The target is bacterial dihydroneopterin triphosphate 2'-epimerase.

Target sequence: MGTIKLKKIRARTIIGCMGIERVEKQDILINLEVKYDSTKASLSDNVEDSLNYKDLEGKVVEFVENSDFHILERLSRAILEFILQDSRIKWSSIEIEKPKALKFCDTVSYSITSDDI

Starting minibinder: GDEELDRLLEEIVEMIRRGEYSEEELVRLAREIRERYPIGRHFEYILRYVRERLSEEDARYALQLIFFA

A model of the two together, with the target as the first chain:
């Protein structure tokens, strides 16, 4: 079982409960890990046996940028539920950061794994 | 709701229920949904529609097609 890590995926989405947050997109960073059975790919050196991480990145960004969830907990869970419909993905972990959302720290984030849903 | 989205979803559901379907046709319908309806905006609706009408196993298959086929 191998792990693909997509680090600091940049996206803009509607997220948050406050009035301006409902109409103005915010920058977020997504850290995504997925596990799949990479044995065949690791032996064959054939890209078609691998999980396409460019396609995964694109699908996640498209999902997020067309969403308008209120809280990180729901957005994170929704992204996991979405990507786990791909049966090749056996386990996943997600962390979503809202950089510059708070006055006294650089970022706030929420993390969840497929074990928790 | 969106009458065309409902029609496409129901067609997939009915084909799976009957068990007499071409996977090629199911994939075509699933891709049409995905091309016309951004999944992020319609995620909760599609999930609920399919899960309310199919068994857990069949729903998982249908949703895999709609989201990733």

All structures and binding changes described here are computed predictions, and none has been checked by measurement.

The first candidate puts tyrosine in place of the binder's Leu63, a helix 4 residue that rests against the target's Gln85. The modelled interface deteriorates sharply, and the starting design remains the running best. The binder cannot be placed reliably, so one can only suspect that the ring is too bulky here.

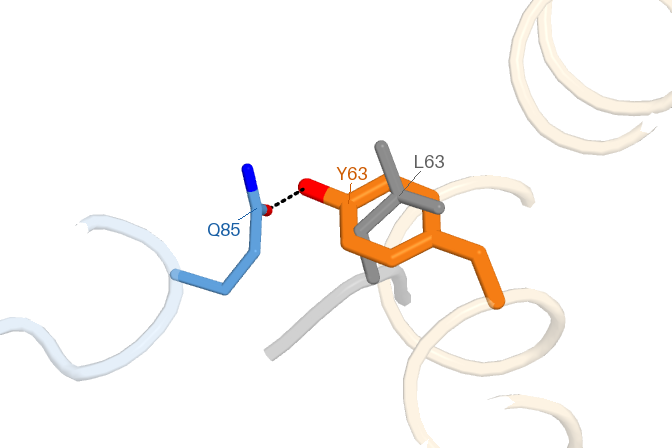
Tyrosine in place of Leu63 near the target's Gln85, with the old side chain in gray, the new one in orange and target residues in blue. Only one of the repeated predictions is pictured each time, with dashes for its possible hydrogen bonds; the description keeps to bonds found in a majority of the models.

In binder helix 3, aspartate goes in place of Glu44, which forms a salt bridge with the target's Arg74. The swap is expected to enhance affinity and joins the running best. Asp44 makes the same bridge, so the contacts do not explain the gain, though a shorter side chain may have less freedom to lose on binding.

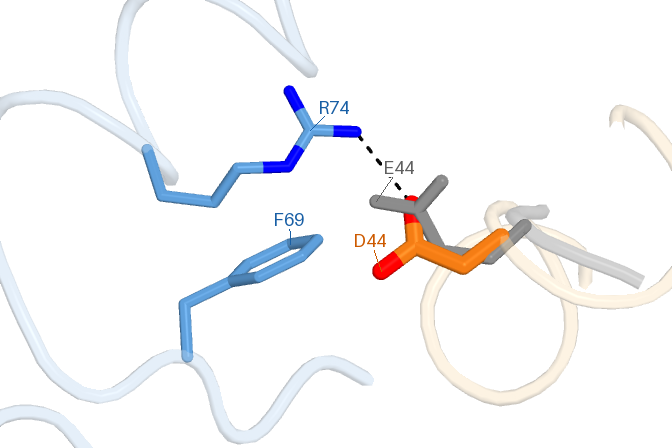
Aspartate in place of Glu44, with the target's Phe69 and Arg74.

Next comes alanine in place of Ile39, a helix 3 residue lying against the target's Phe63 and Phe82. This candidate underperforms in silico and is dropped. The binder shifts, and Ala39 meets the target's Phe63, Ser67 and Phe69 and makes a backbone hydrogen bond with Asn66. Binder Arg34 gains a salt bridge to target Glu62 and touches Asn66, but binder Pro38 and Arg41 lose their links to Asn66, and binder Phe43 leaves target Glu81. A methyl group is probably too small to hold the original position against the two rings.

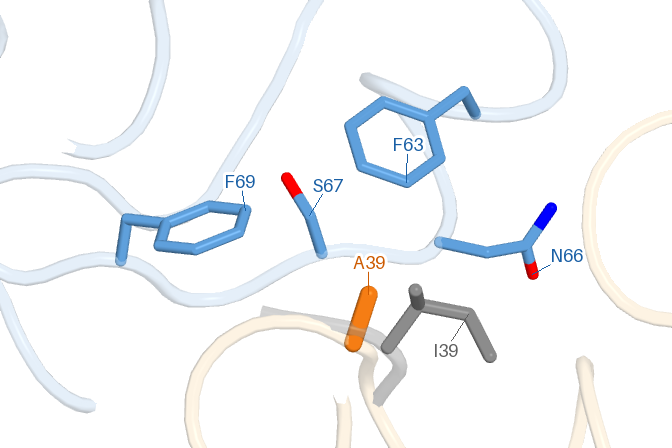
Alanine in place of Ile39, with the old binder laid onto the new pose and the target's Phe63, Asn66, Ser67 and Phe69.

Proline in place of the binder's Asp44 changes the partner of the target's Arg74 again. The swap is expected to hurt, so aspartate stays. Pro44 trades the salt bridge for contact with the target's Phe69. Proline has no backbone NH and restricts the chain, so strain in helix 3 may matter more than the missing charge.

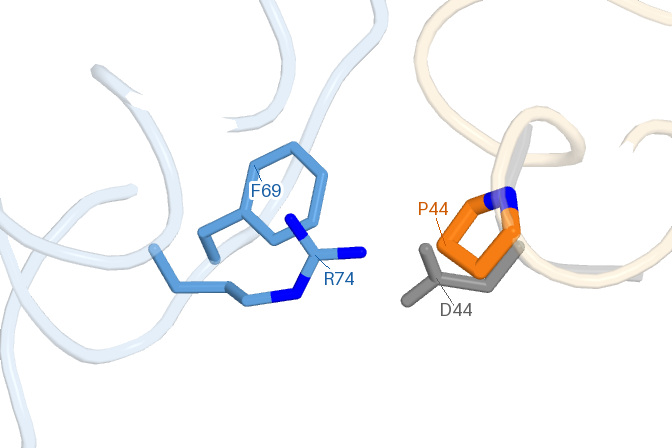
Proline in place of Asp44, with the target's Phe69 and Arg74.

On binder helix 4, asparagine is tried in place of Gln64, which only grazes the target's Gln85 and Ser87. The modelled interface improves, and the running best takes on the swap. Asn64 hydrogen-bonds to the backbone of Gln85, suggesting that the shorter amide turns a loose contact into a well-defined one.

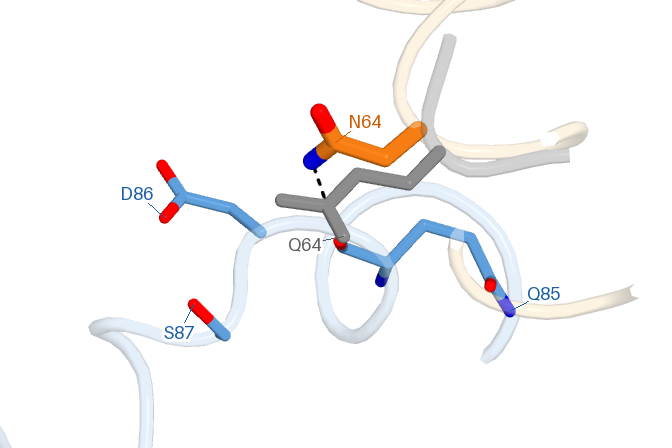
Asparagine in place of Gln64, with the target's Gln85, Asp86 and Ser87.

The following candidate has tyrosine in place of that Asn64, the binder's link to the backbone of target Gln85. Predicted affinity is essentially unchanged, and asparagine is retained. Tyr64 gives up the hydrogen bond and leans on the target's Asp86, which binder Phe68 stops touching. The ring's contact may offset those losses, so the hydrogen bond seems to be just one way to use this position.

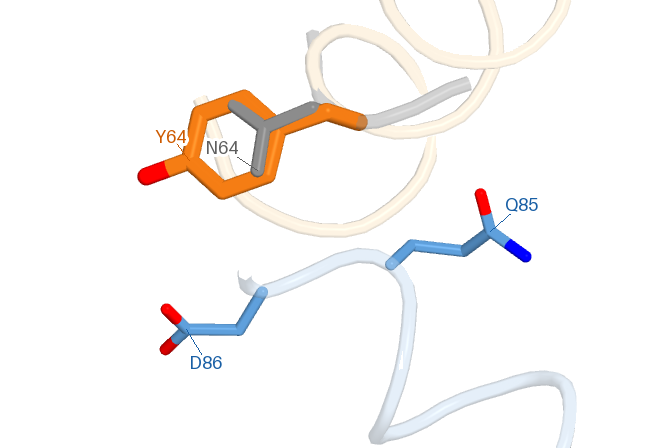
Tyrosine in place of Asn64, with the target's Gln85 and Asp86.

Tyrosine in place of the binder's Phe67 adds a hydroxyl to a helix 4 ring that sits against the target's Phe82 and Gln85. The candidate underperforms badly in silico and is set aside. No trustworthy binding arrangement emerges. The ring may fit too closely to admit a hydroxyl, which would also need a polar partner if buried.

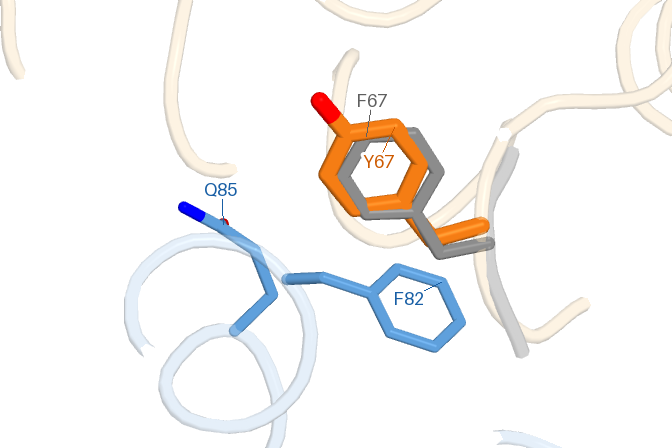
Tyrosine in place of Phe67, with the target's Phe82 and Gln85.

Back on helix 3, lysine goes in place of Leu47, which just brushes the target's Glu81. This swap is expected to reduce affinity and is not kept. Lys47 does form a salt bridge with Glu81, but binder Asp44 ends up near that same negative charge, and binder Leu63 loses the target's Gln85. An exposed ion pair competes with water and probably earns too little to cover those costs.

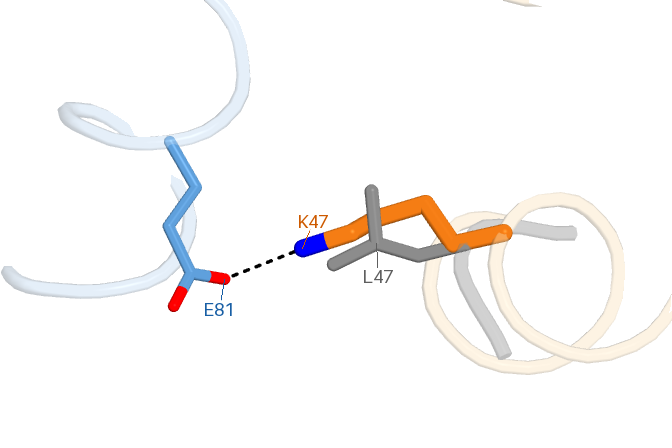
Lysine in place of Leu47, with the target's Glu81.

Another candidate carries methionine in place of Phe67, the binder ring beside the target's Phe82 and Gln85. The modelled interface deteriorates greatly, so phenylalanine remains. Met67 reaches the same residues, although binder Leu63 comes away from Gln85. Together with the tyrosine result, this suggests that the site needs a flat, rigid, nonpolar ring and that hydrophobicity alone is insufficient.

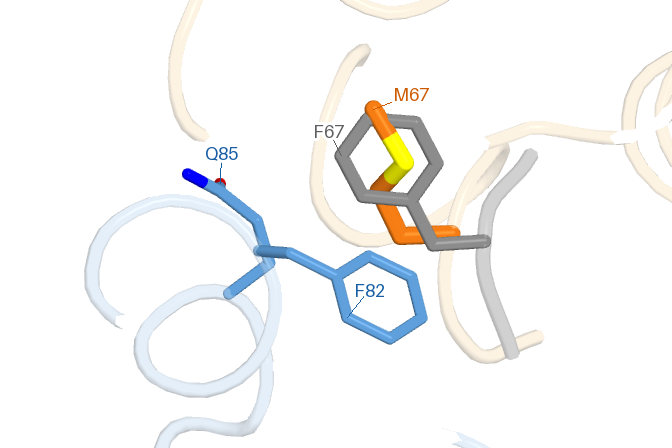
Methionine in place of Phe67, with the target's Phe82 and Gln85.

One residue along, lysine is put in place of the binder's Phe68, which spreads across the target's Lys59, Phe82, Gln85 and Asp86. The change is expected to hurt, and the running best stands. Lys68 has only a faint contact with Lys59, a like charge, and binder Leu63 again loses Gln85. The likely cost is the loss of the ring's broad contact surface.

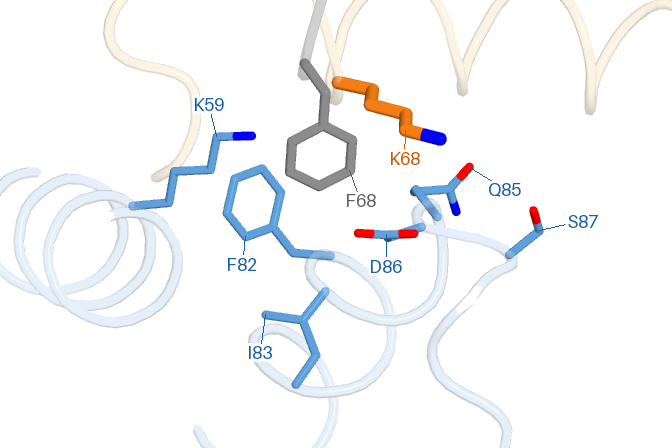
Lysine in place of Phe68, with the target's Lys59, Phe82, Ile83, Gln85, Asp86 and Ser87.

Glutamine in place of Leu63 makes the binder's neighbor of target Gln85 polar. It underperforms the running best in silico and is discarded. Gln63 hardly reaches Gln85, and binder Phe68 loses the target's Asp86. Given the tyrosine result too, a compact nonpolar side chain seems to seat this part of helix 4 best.

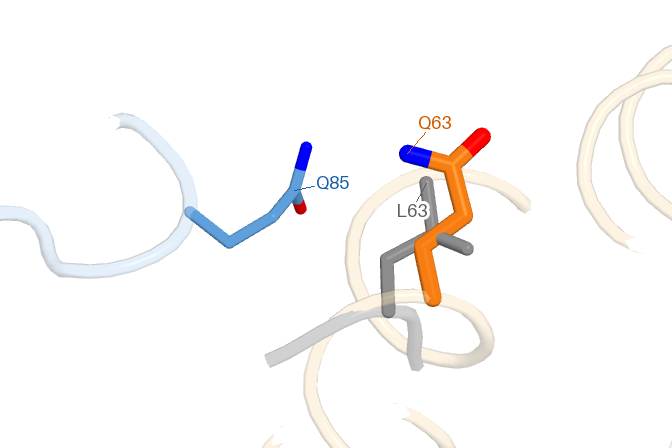
Glutamine in place of Leu63, with the target's Gln85.

In the binder loop before helix 3, valine goes in place of Pro38, which contacts the target's Asn66. The swap is expected to reduce affinity substantially, and proline is kept. The predicted complex is too uncertain to interpret. Proline's rigidity may shape the loop so that the following helix is presented properly.

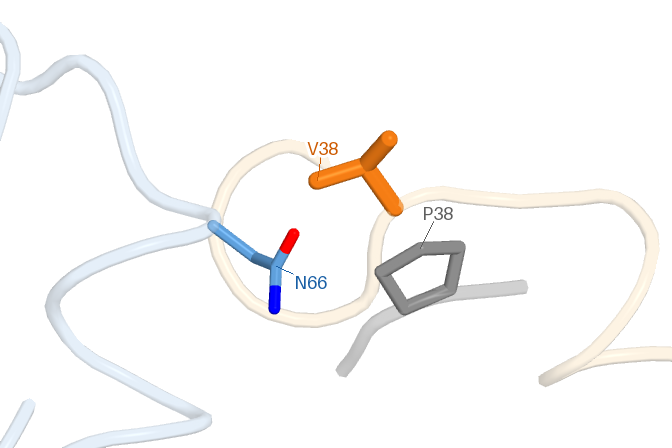
Valine in place of Pro38, with the target's Asn66.

The next candidate has phenylalanine in place of Leu47, the binder residue at the fringe of the target's Glu81. It outperforms in silico by a wide margin and becomes the running best. Phe47 lies fully against Glu81. The ring probably covers the glutamate's carbon chain, filling space that leucine left open, which appears to be worth more here than lysine's charge pairing.

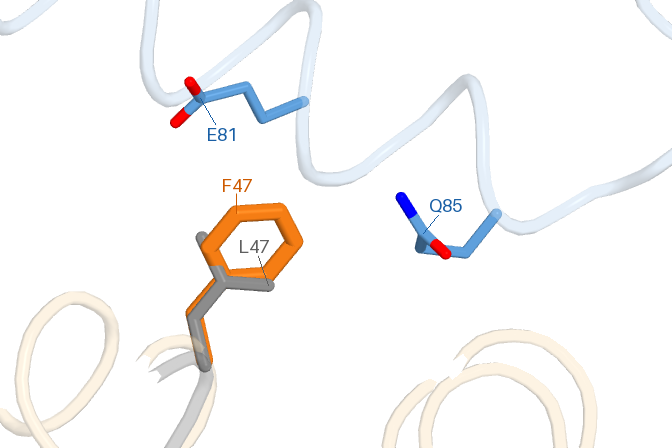
Phenylalanine in place of Leu47, with the target's Glu81 and Gln85.

A helical turn earlier, leucine is tried in place of the binder's Phe43, which nestles among the target's Phe63, Ala78, Glu81 and Phe82. The modelled interface deteriorates markedly, and the swap is rejected. Leu43 keeps only Phe63 and Ala78. Binder Phe47 picks up the target's Gln85, while binder Asp44 comes close to the like charge of Glu81. Leucine probably cannot span this largely hydrophobic hollow.

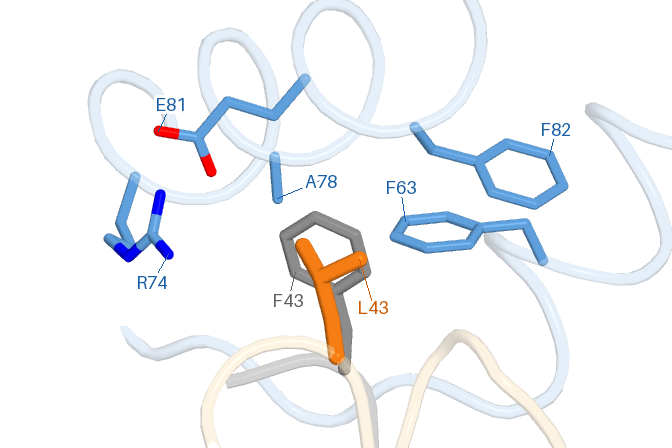
Leucine in place of Phe43, with the target's Phe63, Arg74, Ala78, Glu81 and Phe82.

Arginine in place of the same Phe43 offers a long, charged side chain to those target residues. This is expected to hurt severely, leaving the running best as it is. The binder has no dependable placement. Burying a charge between the target's Phe63 and Phe82 would plausibly be costly, even with Glu81 nearby.

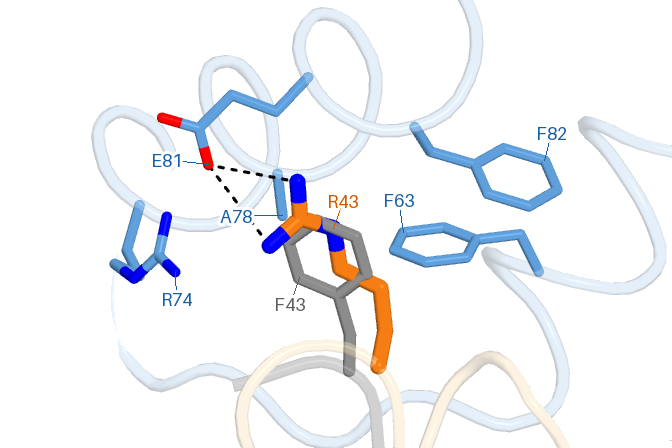
Arginine in place of Phe43, with the target's Phe63, Arg74, Ala78, Glu81 and Phe82.

Phenylalanine then goes in place of the binder's Ile39, against the target's Phe63 and Phe82. The candidate underperforms heavily in silico, so isoleucine stays. Phe39 touches both rings, but binder Phe47 loses the target's Glu81 and binder Asp44 moves near that acid. The extra bulk likely unseats the rest of helix 3. Since alanine also fell short, the site seems to want an intermediate size.

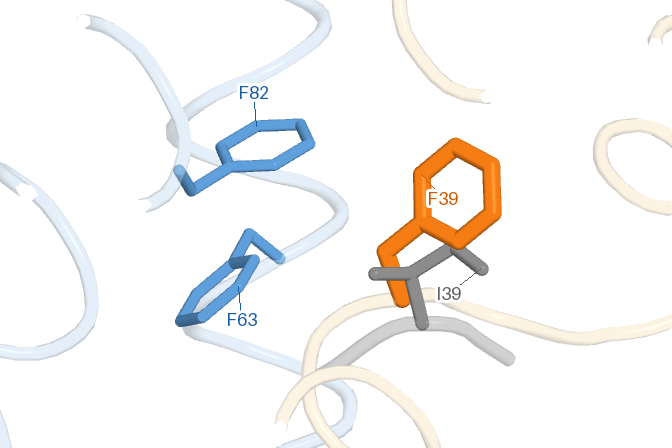
Phenylalanine in place of Ile39, with the target's Phe63 and Phe82.

Valine in place of the binder's Asp44 removes the acid that pairs with the target's Arg74. The swap is expected to help and is carried forward. Val44 rests on the target's Phe69, so the salt bridge appears dispensable. Proline reached Phe69 too, but valine presumably does so without the same backbone constraint. Removing a negative charge from the neighborhood of target Glu81 may also contribute.

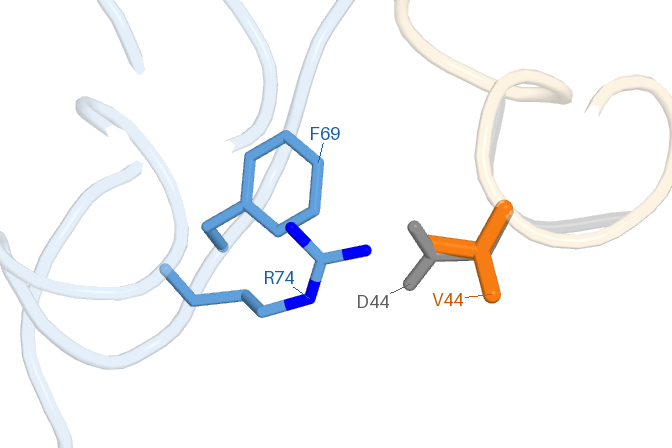
Valine in place of Asp44, with the target's Phe69 and Arg74.

The best design overall has valine in place of Glu44, phenylalanine in place of Leu47 and asparagine in place of Gln64. Its interface is modelled with confidence, and it far outperforms the starting design in silico.

Final sequence: GDEELDRLLEEIVEMIRRGEYSEEELVRLAREIRERYPIGRHFVYIFRYVRERLSEEDARYALNLIFFA

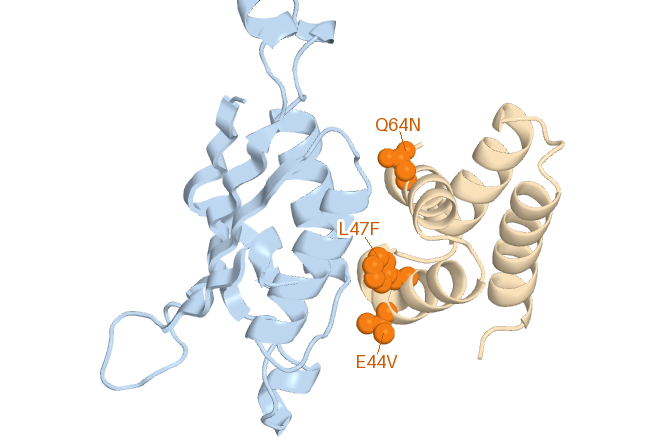
The final complex, with the target in pale blue, the binder in pale orange and side chains that differ from the start as orange spheres.

The predictions favor a binder that covers the target's Phe63 and Phe82 with closely fitted nonpolar side chains: a medium-sized isoleucine at binder position 39 and phenylalanines at 43, 67 and 68. Around that core, they favor phenylalanine at 47 against target Glu81, valine at 44 against target Phe69, leucine at 63 against target Gln85, and proline at 38 beside target Asn66. Binder position 64 is more tolerant, with asparagine bonding to the backbone of target Gln85 and tyrosine doing about as well in silico. Binder Arg41 links to the target's Asn66 and Asp68, and binder Arg60 touches the target's Ser87, but neither was varied.

The predictions disfavor changing the size or shape of the core side chains, even by a hydroxyl at binder position 67. They also weigh against positive charges at 43, 47 or 68, polar or bulky replacements at 63, and proline at 44. Even near the target's charged Arg74 and Glu81, well-fitted nonpolar contact is expected to serve better than a salt bridge.